A nanobody against a TetR family transcriptional regulator

The target was a TetR family transcriptional regulator from Actinacidiphila paucisporea.

Target sequence: MDALAARASTSKRTLYAHFESKDKLFLAVVDLVRDLYLDRLRTPGEYADDDTEEVVLYCGRFLQMLLWEPTVRMCRLGIAEAERLPEASARYYEAIFDSAHQRLADHLGLRYGLPPADSTRVAHDLIGRTLHPRFTRALFGTGQLLTERPERESIATDVDLAPIRAAVAAALPPAR

Starting nanobody, numbered sequentially along the chain: EVQLVESGGGLVQAGGSLRLSCVASGINFSNLILAWYRQPPGNERDWVATIIEDYYRQADSVKGRFTVSRDNAKNTLYLQMNSLEPEDTATYYCWDDIRDIWGQGTLVTVSS

All structures, and every gain, loss or lack of change described here, were computed rather than measured.

The first mutant combined Y to E at position 55 and Y to F at position 56, both in CDR2. Relative to the starting design, the pair was predicted to be detrimental to binding. Y55 had rested against the target's D35 and L36 and hydrogen-bonded to its D39, while Y56 only grazed its L32. The mutant could not be placed reliably on the target. A glutamate beside these aspartates may have been repelled, though the two mutations were not separated. The starting design remained the incumbent.

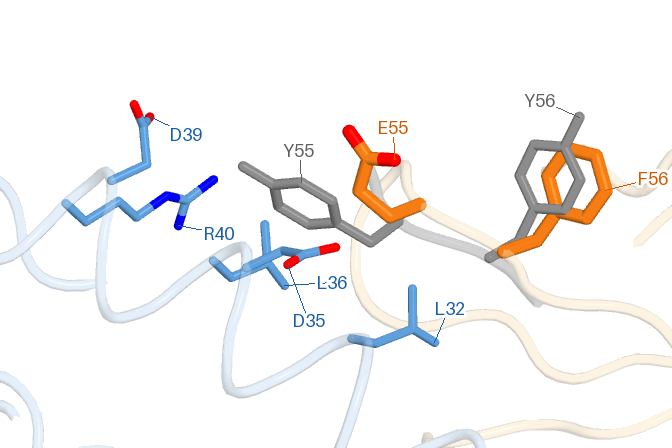
Y to E at position 55 and Y to F at position 56, with old side chains gray, new ones orange, and target L32, D35, L36 and D39 blue. Here and below, any dashes link polar atoms that lie close in one sampled model; only those that persist from model to model count as bonds in the text.

With Y to R at position 55, the binder was expected to bind less avidly. No dependable binding geometry emerged, even though arginine complements the charge of the target's D35 and D39. The site may have needed a flat ring more than an opposite charge.

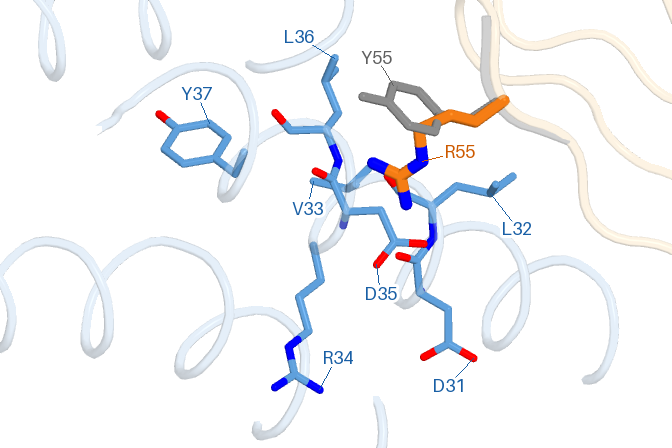
Y to R at position 55, overlaid on the earlier pose, with target D31, L32, D35 and L36.

I to Y at position 98, in CDR3, left predicted affinity about as it was. Both side chains lay against the target's R73, so the larger ring found no new partner. The mutation was not kept.

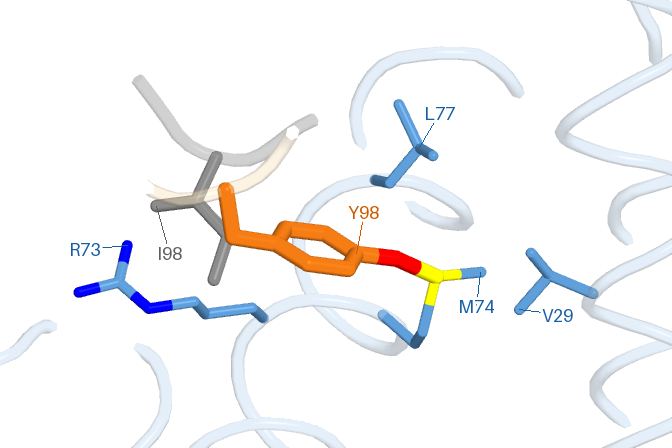
I to Y at position 98, with target V29, R73, M74 and L77.

I to K at position 52, in CDR2, was modelled as harmful to binding relative to the incumbent. I52 had leaned on the target's L32, and the lysine mutant had no clear bound arrangement. Putting a charge against this hydrophobic stretch of helix was probably costly.

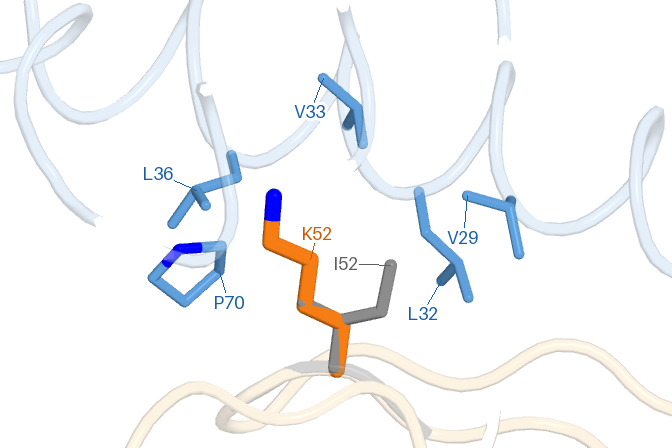
I to K at position 52, overlaid on the earlier pose, with target L32, L36 and P70.

With N to Y at position 28 in CDR1 and E to G at position 53 in CDR2, the binder was predicted to hold the target less tightly. N28 had made no consistent contact, but E53 had formed salt bridges with the target's R40 and R149 and touched its L36 and W68. The mutant's placement was uncertain. Losing the salt bridges was a plausible cause, although a contribution from Y28 could not be excluded.

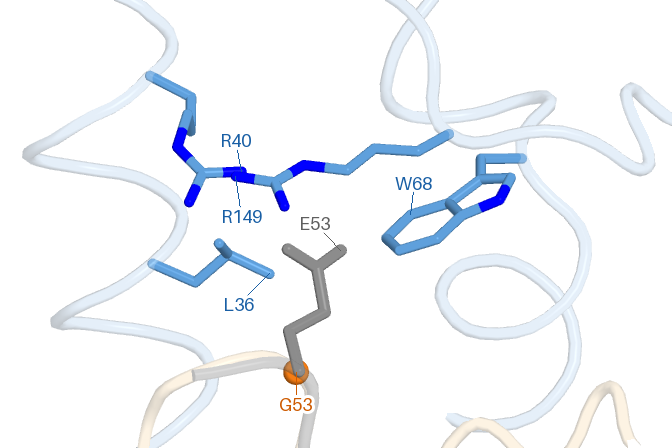
E to G at position 53, overlaid on the earlier pose, with target L36, R40, W68 and R149.

E to L at position 53, made alone, weakened predicted affinity and gave no trustworthy complex. Leucine offers a hydrophobic surface to the target's L36 and W68 but cannot pair with its arginines, which suggested that the charge of E53 mattered.

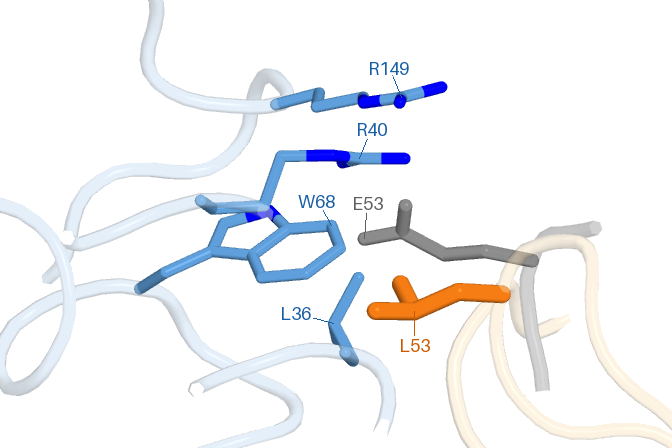
E to L at position 53, overlaid on the earlier pose, with target L36, R40, W68 and R149.

I to L at position 33 in CDR1, together with Y to T at position 56, was computed to be unfavorable for binding. I33 had sat against the target's M74, and Y56 had been at the fringe of the interface. The mutant settled into no convincing orientation, so contacts could not show which mutation was responsible.

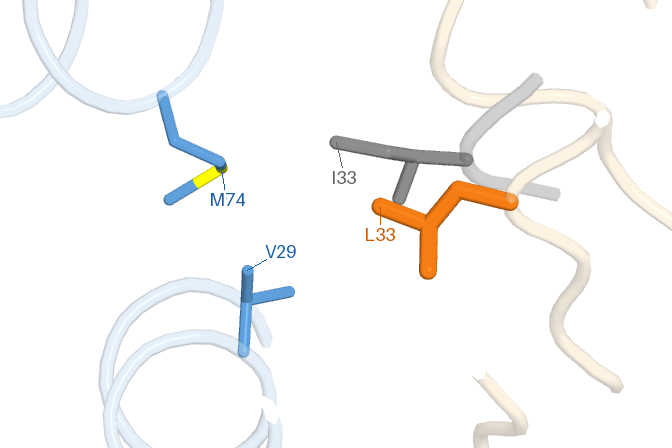
I to L at position 33, with target V29 and M74.

With I to F at position 52 and Y to F at position 55, the binder was expected to bind more avidly. Where I52 had reached only the target's L32, F52 also reached its L36, W68 and P70. F55 gave up the hydrogen bond to the target's D39 but lay along its D35, L36 and D39. Elsewhere, the binder's N28 and N31 gained hydrogen bonds to the target's T147 backbone and E69, respectively. Fuller coverage of the hydrophobic patch was a reasonable explanation, but neither mutation was tested alone. This mutant became the incumbent.

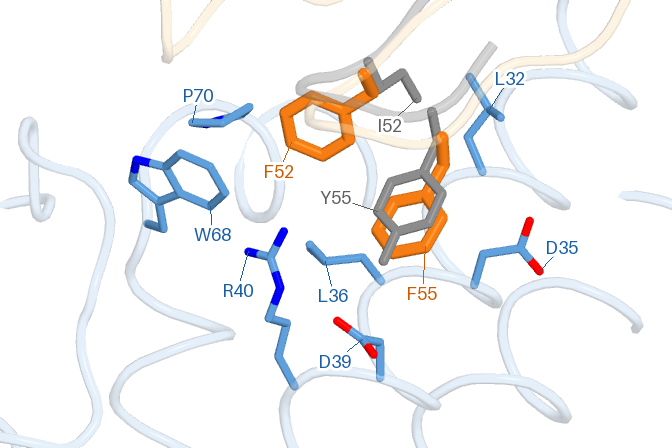
I to F at position 52 and Y to F at position 55, with target L32, D35, L36, D39, W68 and P70.

I to V at position 98 improved predicted affinity. I98 had touched the target's P70 and R73 in the incumbent, and the shorter valine kept only R73. That arginine gained a salt bridge with the binder's D97 and a hydrogen bond to the backbone of its N31. Losses included the bond from binder N28 to target T147 and a salt bridge from binder R99 to target E69. The smaller side chain may have let the loops settle around R73 in a way that isoleucine and tyrosine did not. V98 was carried forward.

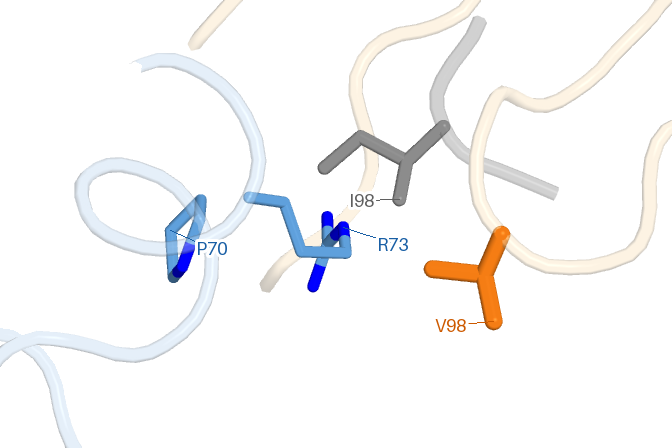
I to V at position 98, with target P70 and R73.

E to D at position 53 was predicted to be strongly detrimental relative to the new incumbent. D53 retained the salt bridges to the target's R40 and R149, and the binder's D54 joined in, but position 53 now touched the target's L36 instead of W68. The shorter side chain may have reached the arginines only at a cost to the loop's fit. The contacts alone did not explain so large a drop.

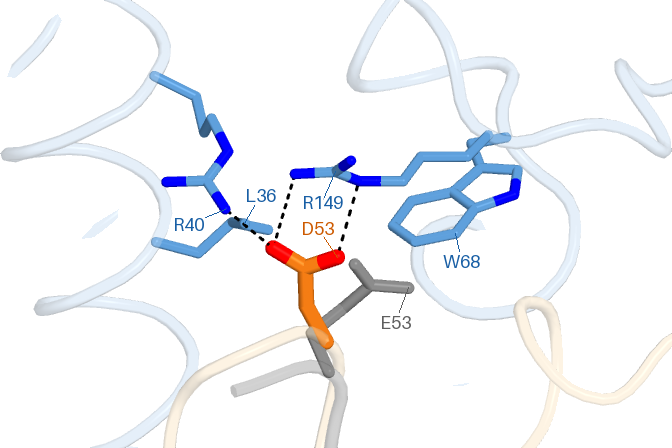
E to D at position 53, with target L36, R40, W68 and R149.

With R to V at position 57, in CDR2, the binder was modelled as binding far less avidly. R57 had stretched across the target's A28, D31 and L32 and formed salt bridges with its D31 and D35. Valine has neither that reach nor that charge, which probably explained why no reliable complex was found.

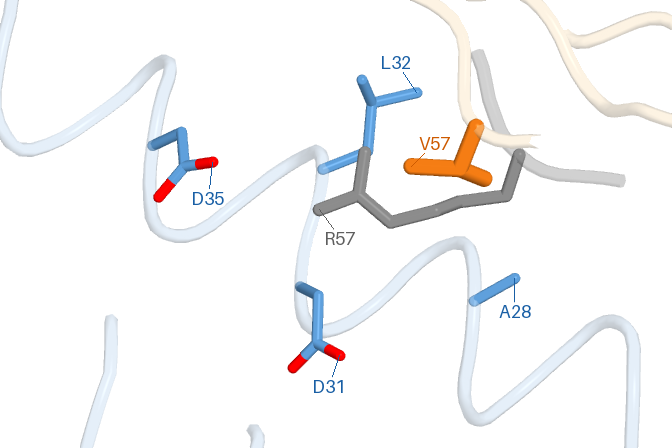
R to V at position 57, with target A28, D31, L32 and D35.

R to S at position 57 greatly weakened predicted affinity. This mutant could be placed, but S57 merely brushed the target's A28 and L32, and the arginine's salt bridges were gone. New contacts from the binder's F52, E53 and D54 did not compensate. Both substitutions pointed to a need for a long, positive side chain here.

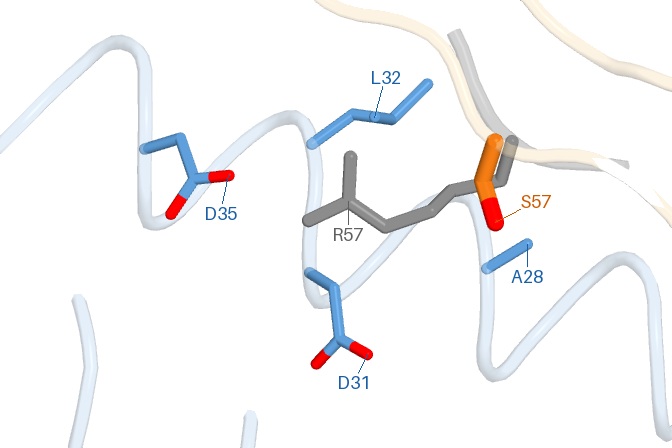
R to S at position 57, with target A28, D31, L32 and D35.

R to E at position 99, in CDR3, was computed to be beneficial for binding. Neither residue touched the target consistently. Elsewhere, binder F52 regained a contact with target L36 that had lapsed, and binder I33 lost one with target V29, which did not clearly explain the gain. R99 had been close to the target's R73 in the starting design, so a better charge balance near that arginine was one possibility. The mutant became the incumbent.

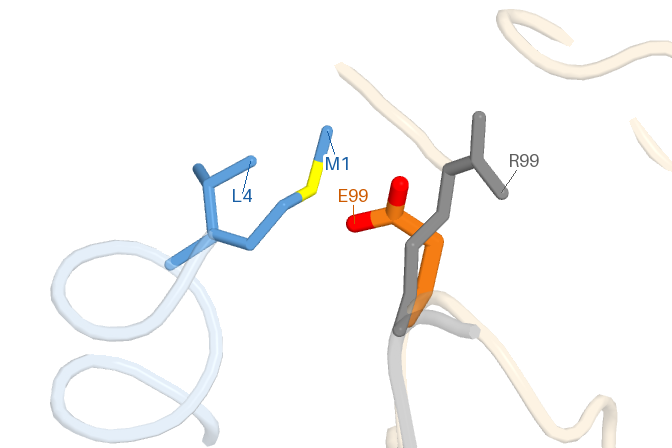
R to E at position 99, with the old binder overlaid on the new pose and target M1 and L4 drawn.

With L to F at position 32, in CDR1, the binder was expected to bind much as before. Leucine and phenylalanine each only skimmed the target's R73, so the added bulk apparently had little to act on. The incumbent was retained.

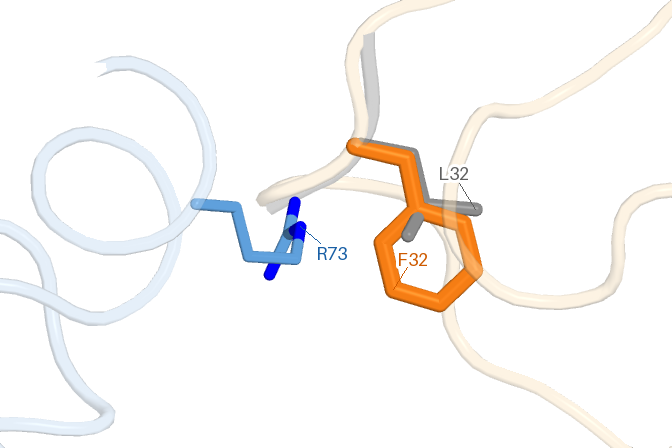
L to F at position 32 of the binder, with target R73.

F to V at position 55 lowered predicted affinity. The ring had spanned the target's D35, L36 and D39, whereas valine met its L32 and L36. The salt bridge from binder R57 to target D31 also disappeared. A short, branched side chain seemed unable to cover the helix as a ring did, and the mutation was dropped.

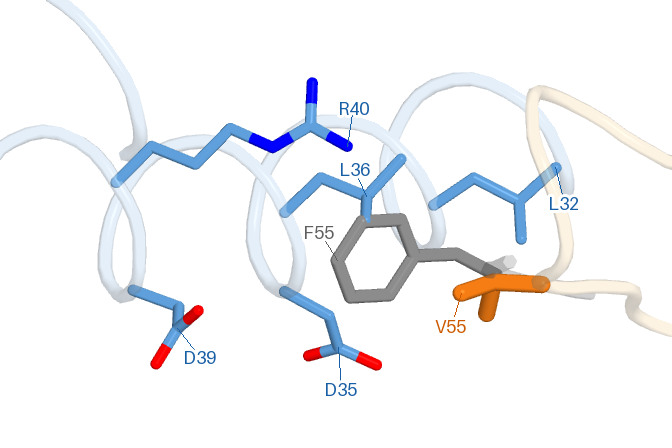
F to V at position 55, with target L32, D35, L36 and D39.

The best design carried I to F at position 52, Y to F at position 55, I to V at position 98 and R to E at position 99. It was predicted to bind far better than the starting nanobody, and its interface was modelled with confidence.

Final sequence: EVQLVESGGGLVQAGGSLRLSCVASGINFSNLILAWYRQPPGNERDWVATIFEDFYRQADSVKGRFTVSRDNAKNTLYLQMNSLEPEDTATYYCWDDVEDIWGQGTLVTVSS

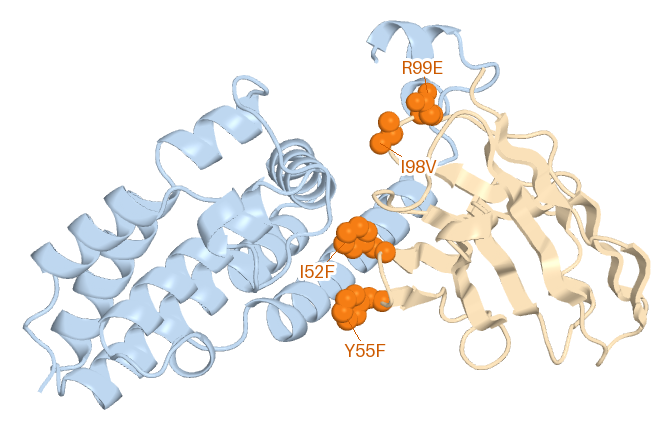
The whole final complex, with the target pale blue, the binder pale orange and the mutated side chains as orange spheres.

The predictions favored a binder whose CDR2 combined aromatic packing with well-placed charges. They preferred phenylalanine at 52, against the target's L36, W68, P70 and M74, together with an aromatic ring at 55 along its D35, L36 and D39. They also called for glutamate at 53 to meet the target's R40 and R149, and arginine at 57 to meet its D31 and D35. In CDR3, they favored a small valine at 98, which shared the target's R73 with D97, and glutamate over arginine at 99. The binder's D46, W47, T50 and W95 held the region around the target's K24 and L25, and its N31 met the target's P70, R73 and T147, but these positions were never varied.

The changes to avoid, as predicted, were lysine at 52, a charged or small side chain at 55, loss of the acid at 53, and above all shortening E53 to aspartate or replacing R57 with a small residue. Aromatic bulk at binder positions 32 and 98 brought no expected benefit.